# Side-chain replacements in a minibinder against a bacterial pyrophosphokinase

Our target was the bacterial enzyme 2-amino-4-hydroxy-6-hydroxymethyldihydropteridine pyrophosphokinase.

Target sequence: MAIASSSVAVRVLLALGSNLGDRIGYLRAATAAIVERGYLERVRFSPIYETAPVGCSDQPNFLNCCITGTTSLPPDQLHSTLKALEVELGRKPRPRWHEREIDVDLILYGNLILRTPELEIPHPQALERAFVLIPAQAIAPEWIFPGTGRTIGELAATVKAEPPLRQIEESLFH

Starting binder: QEEDEEGLFVLTKKELSKLFKDNSDEEVIEALKKQGYTDEDIFVVFSLYRSYAFSSKDFEITLAKEQ

The predicted pose of the binder on its target:
Amino acid sequence: MAIASSSVAVRVLLALGSNLGDRIGYLRAATAAIVERGYLERVRFSPIYETAPVGCSDQPNFLNCCITGTTSLPPDQLHSTLKALEVELGRKPRPRWHEREIDVDLILYGNLILRTPELEIPHPQALERAFVLIPAQAIAPEWIFPGTGRTIGELAATVKAEPPLRQIEESLFH
Amino acid sequence: QEEDEEGLFVLTKKELSKLFKDNSDEEVIEALKKQGYTDEDIFVVFSLYRSYAFSSKDFEITLAKEQ
Repeated sequence: MAIASSSVAVRVLLALGSNLGDRIGYLRAATAAIVERGYLERVRFSPIYETAPVGCSDQPNFLNCCITGTTSLPPDQLHSTLKALEVELGRKPRPRWHEREIDVDLILYGNLILRTPELEIPHPQALERAFVLIPAQAIAPEWIFPGTGRTIGELAATVKAEPPLRQIEESLFH
Repeated sequence: QEEDEEGLFVLTKKELSKLFKDNSDEEVIEALKKQGYTDEDIFVVFSLYRSYAFSSKDFEITLAKEQ
């Protein structure tokens, strides 16, 4: 038994986004699948925020949120499982359009820093994205972002929020 | 091992291959604990090594030291 006992689990941070169709419904469906299928345990949910899309003014506004939890899945397996979930929930390829039924991104996996063609952790754009850092600070402000020596709260305090984020009344739970 | 740069642990494939070749799993776990790796970190090391141990790809595991 090379792996530590089955009680060992790694903390993770996920970012979710949707700007097409029933956006709240997609966020809730992804969250429900993640919890019900046991991909993550001890799950916490951020508020949901609305932002204008980056890079294309014609697209609908995004809804964004973050989830924390712990996982027993290896990082490559968790990543591939989340990408398979995106497809299952109806995500379609769109070359010039940035509309997304659902994105589920692995942002942090414990203290790991990994850069391969198949997987980059921490997510390479997370430090620049207010729509990641602001929801993340709502549920994990004290986590150290690997490679920076700074907490998520500290990073969120200095990130450019352009376009601005607005917290909405709806939540991932009823 | 001399890459103690600003709060990072770095383990190359070559170092990991030698470590796992020469030692039992329990011995590897104990050695990593003595170097300051947490149980979480050790799980990550084993998971990634096993995923890539028989791959032709080179790899490196980097872990931020816990505060």

Every structure and binding outcome here is a computational prediction, and none comes from an experiment.

## 1. Leu48 to Ala

When we changed the binder's Leu48 to Ala, we saw looser predicted binding than with the reference, meaning the best design so far. From the third helix, the leucine had rested against the target's Pro75 and Leu112. The mutant could not be placed reliably on the target. Alanine's lone methyl group probably left that hydrophobic patch uncovered.

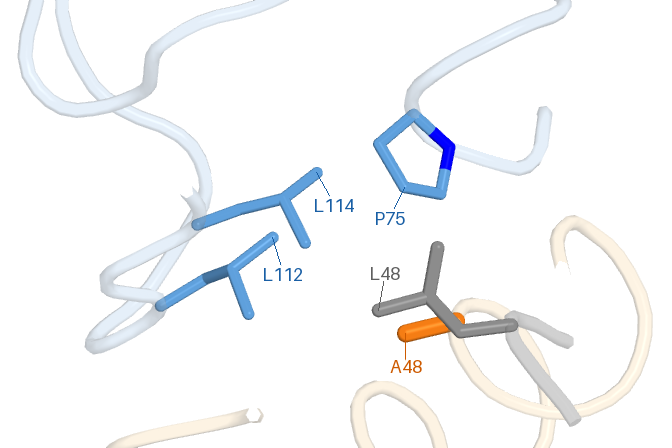
Leu48 to Ala beside the target's Pro75, Leu112 and Leu114, with the old side chain gray, the new one orange and target residues blue. The close-ups each come from a single predicted structure, whose polar contacts are dashed; the text counts only contacts that most of the models share.

## 2. Asp39 to Asn

With Asp39 to Asn, predicted binding held about steady, and we kept the reference. Either side chain, on the third helix, only grazed the target's Val8, so the charge apparently mattered little.

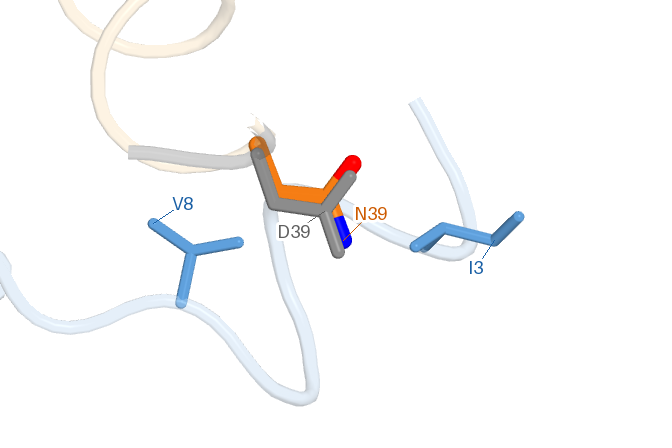
Asp39 to Asn near the target's Ile3 and Val8.

## 3. Asp25 to Leu and Thr62 to Phe

The mutant combining Asp25 to Leu and Thr62 to Phe behaved as a severely compromised binder in the model. Asp25, in the second helix, had merely brushed the target's Met1. Thr62, in the second strand, had lain against the target's Ile113 and hydrogen-bonded to it backbone to backbone. No dependable complex emerged. A bulky ring may have disturbed that pairing, but we cannot separate the two replacements.

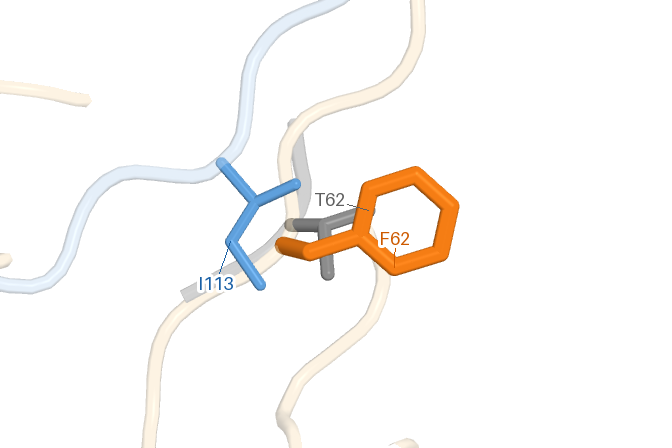
Thr62 to Phe beside the target's Ile113.

## 4. Glu40 to Trp

With Glu40 to Trp in place, predicted binding fell sharply. This third-helix glutamate had leaned on the target's Val10 and hydrogen-bonded to the backbone of its Arg11. The mutant found no convincing position, perhaps because the rigid indole was too large and could not accept that hydrogen bond.

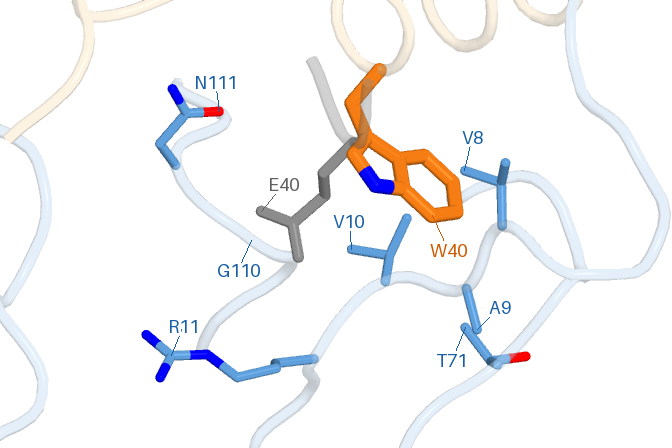
Glu40 to Trp among target residues including Val10, Arg11 and Asn111.

## 5. Asp41 to Tyr and Leu63 to Asn

Taken together, Asp41 to Tyr and Leu63 to Asn were predicted to bind less tightly than the reference. Asp41, on the third helix, had hydrogen-bonded to the target's Asn111, while Leu63, on the second strand, had covered its Leu112. The mutant's placement was uncertain. Losing the aspartate's bond or putting a polar amide against a leucine could each explain the decline.

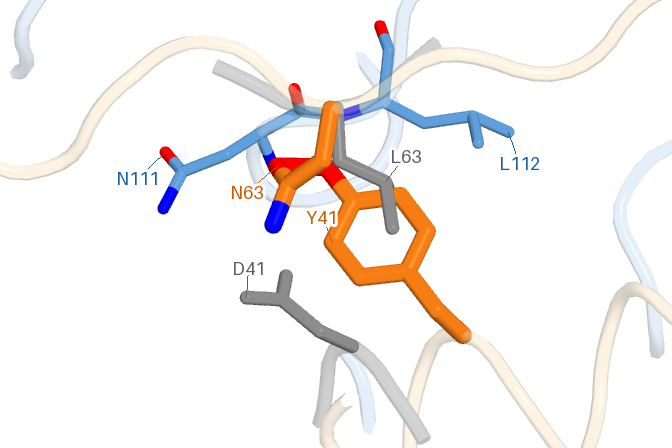
Asp41 to Tyr and Leu63 to Asn with the target's Asn111 and Leu112.

## 6. Val44 to Ile

For Val44 to Ile, the computed binding outlook was positive, and this mutant became the reference. The valine, on the third helix, had sat against the target's Tyr109 and Leu112. Isoleucine kept those partners and also reached the target's Val10. Notice how modest the change was: one extra carbon, with the same branching near the backbone, which probably filled the hydrophobic space more fully.

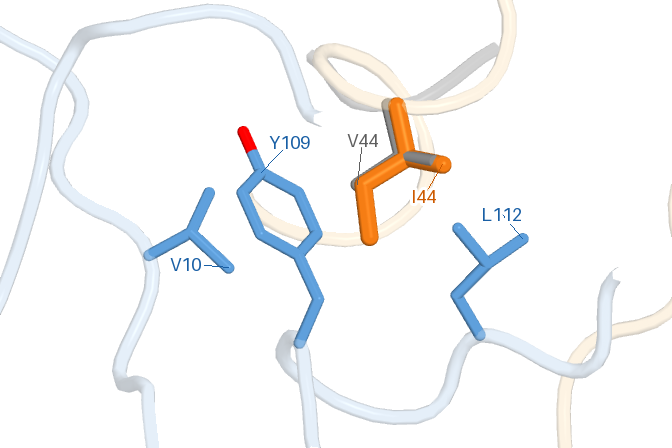
Val44 to Ile with the target's Val10, Tyr109 and Leu112.

## 7. Ser51 to Pro and Glu66 to Asp

When we introduced Ser51 to Pro and Glu66 to Asp, predicted binding loosened. Ser51 had hydrogen-bonded to the target's Asp76, which proline scarcely reached. On the second strand, Glu66 had lacked a lasting partner, whereas aspartate hydrogen-bonded to the target's Asn111. So a new bond did not guarantee a gain. Proline has no hydroxyl and could distort the third helix, making it the likelier cause, though it was never tested alone.

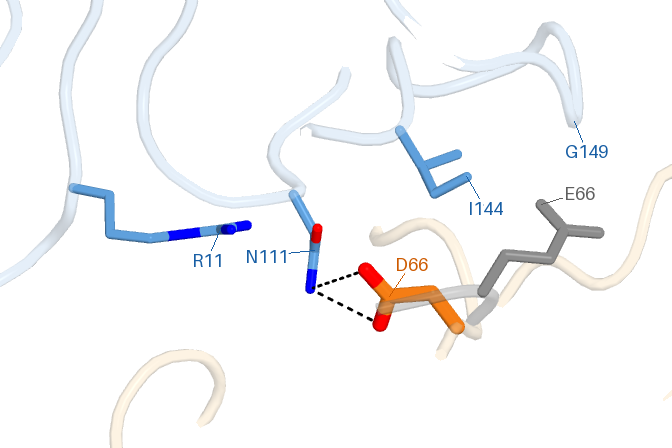
Glu66 to Asp near the target's Arg11, Asn111, Ile144 and Gly149.

## 8. Ala64 to Val

With Ala64 to Val, predicted binding weakened greatly. This second-strand alanine had paired its backbone with the target's Asn111 and nestled against its Pro146. The mutant gave no trustworthy arrangement. Added bulk had helped at binder position 44, but here there was presumably too little room for branching.

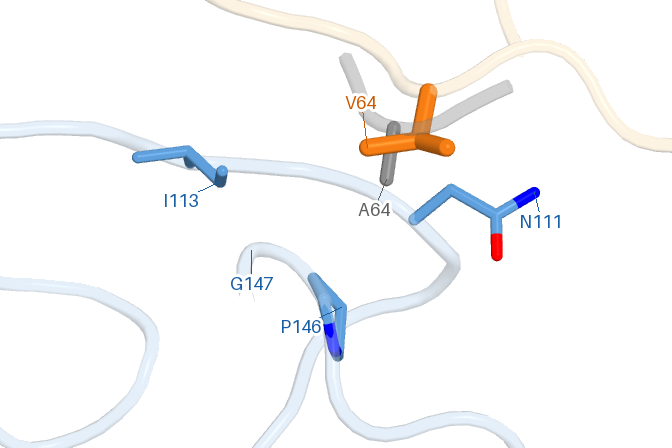
Ala64 to Val among the target's Asn111, Ile113, Pro146 and Gly147.

## 9. Tyr52 to Ile

The Tyr52 to Ile mutant was modelled as a much poorer binder. The tyrosine, on the third helix, had only skimmed the target's Leu114 and Thr116, and isoleucine held no lasting contact. Such light contacts do not explain so large a loss.

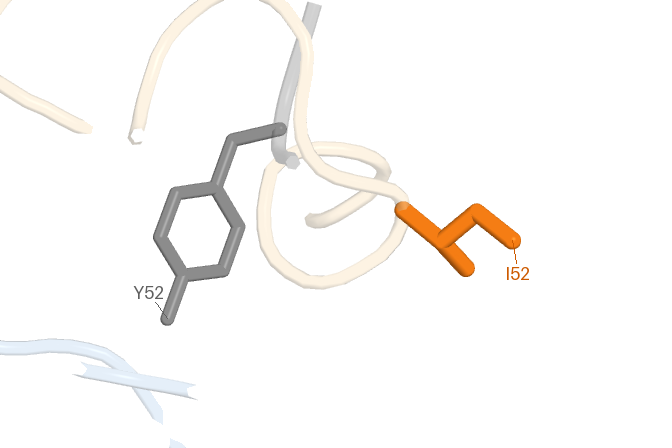
Tyr52 to Ile, with the old binder laid onto the new pose and no target residue close enough to draw.

## 10. Asp4 to Arg and Lys57 to Tyr

With Asp4 to Arg and Lys57 to Tyr in place, predicted binding rose substantially, giving us a new reference. Neither loop residue had held a steady contact in the previous reference, although Lys57 had formed a salt bridge with the target's Glu118 in the starting design. Now Arg4 made a salt bridge with the target's Glu154. Tyr57 lay across the target's Thr116, Pro117 and Glu118, hydrogen-bonding to the last.

Elsewhere, binder Arg50 met the target's Met1 and bonded to its backbone, and binder Tyr52 hydrogen-bonded to the target's Thr116. Binder Glu40 and Ile44 lost their respective links to the target's Arg11 and Val10. A complementary charge and a broad ring both made chemical sense, but neither can take sole credit.

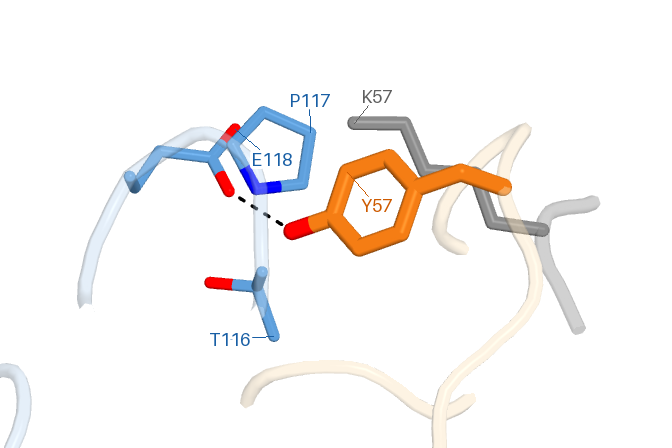
Lys57 to Tyr with the target's Thr116, Pro117 and Glu118.

## 11. Leu63 to Phe

On its own, Leu63 to Phe was predicted to bind more tightly than the reference, and we carried it forward. Both side chains rested on the target's Asn111 and Leu112. Meanwhile, binder Asp41, Phe43 and Arg50 lost their respective links to the target's Asn111, Val10 and Met1 backbone. The contacts alone do not explain the gain. The ring may have covered the same surface better, consistent with the decline when asparagine occupied this position in a double mutant.

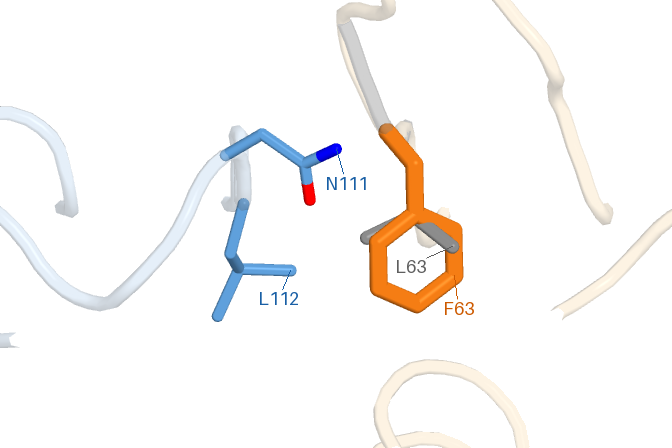
Leu63 to Phe beside the target's Asn111 and Leu112.

## 12. Ile44 to Asn

For Ile44 to Asn, the computed binding outlook was negative, so isoleucine stayed. It had fitted against the target's Pro75, Tyr109 and Leu112, whereas asparagine only brushed the first two. Recall the valine we started with: all three variants suggest that this site rewards hydrophobic filling.

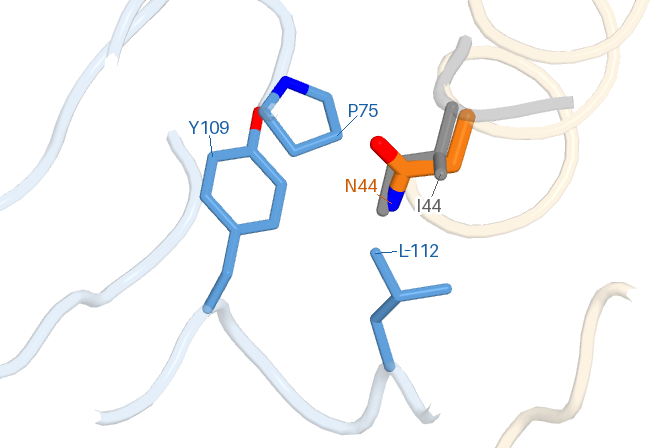
Ile44 to Asn with the target's Pro75, Tyr109 and Leu112.

## 13. Gln1 to Asn

When we introduced Gln1 to Asn, predicted binding was essentially unchanged, and the reference stood. Neither terminal residue engaged the target steadily. Binder Arg4 lost its bonds to the target's Gly149 and Glu154, and binder Glu6 its bond to the target's Gly147, hinting that these contacts contributed little.

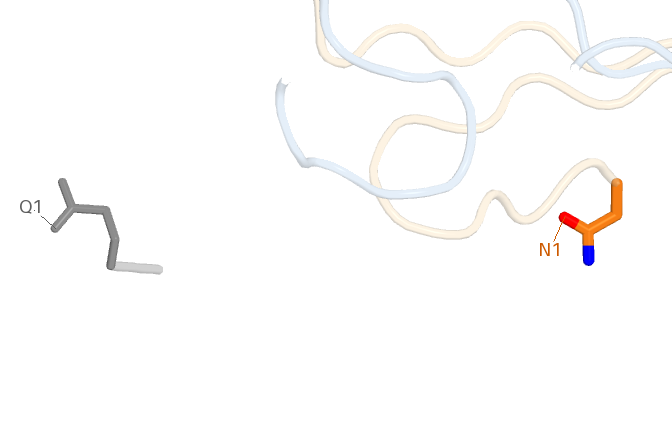
Gln1 to Asn, with the old binder laid onto the new pose and no target residue near enough to show.

## 14. Phe43 to Trp

With Phe43 to Trp, predicted binding held roughly level, so we retained phenylalanine. From the third helix, it had touched the target's Ile3, Val8, Leu73 and Pro74. Tryptophan added the target's Met1, Ser5 and Ser72, while binder Arg4 lost its backbone bond to the target's Gly149. There was evidently room for a larger ring, but no clear reward.

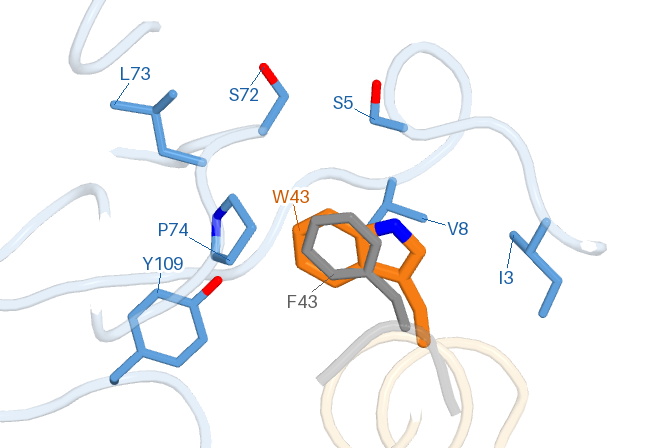
Phe43 to Trp among target residues including Ile3, Val8, Leu73 and Pro74.

## 15. Glu3 to Arg

The Glu3 to Arg mutant was modelled as about equivalent to the reference and was not adopted. This loop glutamate had lain against the target's Arg150, while arginine, perhaps repelled, found no steady partner. Binder Arg4 and Glu6 lost the same bonds as with Gln1 to Asn, and binder Glu66 gained backbone partners in the target's Gly147 and Gly149. Those changes may have balanced out.

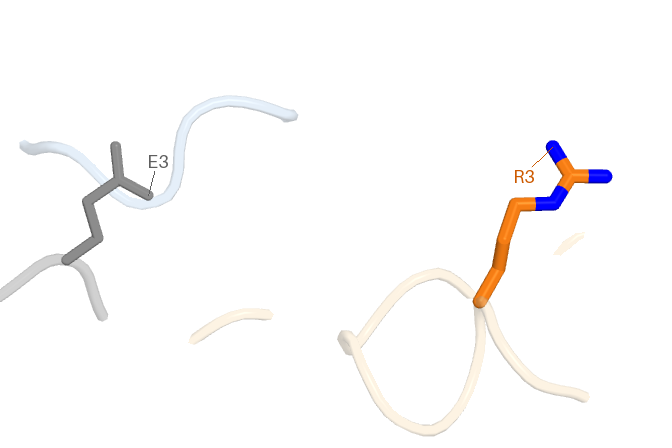
Glu3 to Arg, with the old binder laid onto the new pose and no target residue within drawing range.

## What the predictions favor

Our best design carried Val44 to Ile, Asp4 to Arg, Lys57 to Tyr and Leu63 to Phe. It had a confidently modelled interface and was predicted to bind far better than the start.

Final binder: QEEREEGLFVLTKKELSKLFKDNSDEEVIEALKKQGYTDEDIFIVFSLYRSYAFSSYDFEITFAKEQ

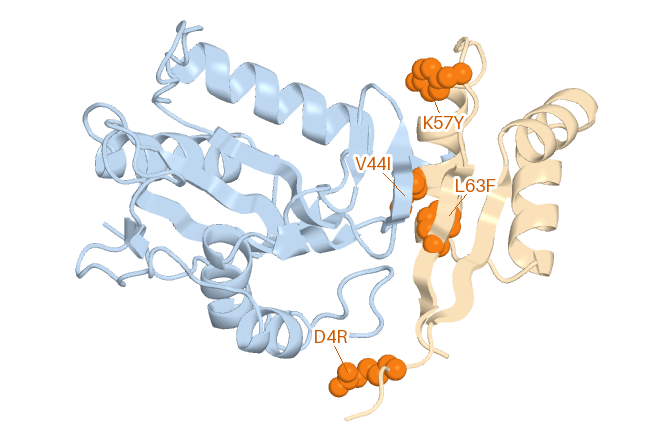
The final complex, with the target pale blue, the binder pale orange and side chains that differ from the start as orange spheres.

So what did this target want? The predictions favored hydrophobic binder residues around the target's Leu112: isoleucine at 44, leucine at 48 and phenylalanine at 63. Either phenylalanine or tryptophan served at binder position 43. Binder Thr62 and a small Ala64 paired their backbones with the target's Ile113 and Asn111.

Around that core, the predictions supported keeping binder Glu40, Tyr52 and probably Ser51, the hydrogen-bond partner of the target's Asp76. They favored binder Arg4 and Tyr57 as a pair, although the arginine's salt bridge looked dispensable. What they argued against in the binder was shrinking position 48, making 44 polar, crowding 40 or 64, swapping the ring at 52 for isoleucine and, less certainly, placing proline at 51, phenylalanine at 62 or asparagine at 63.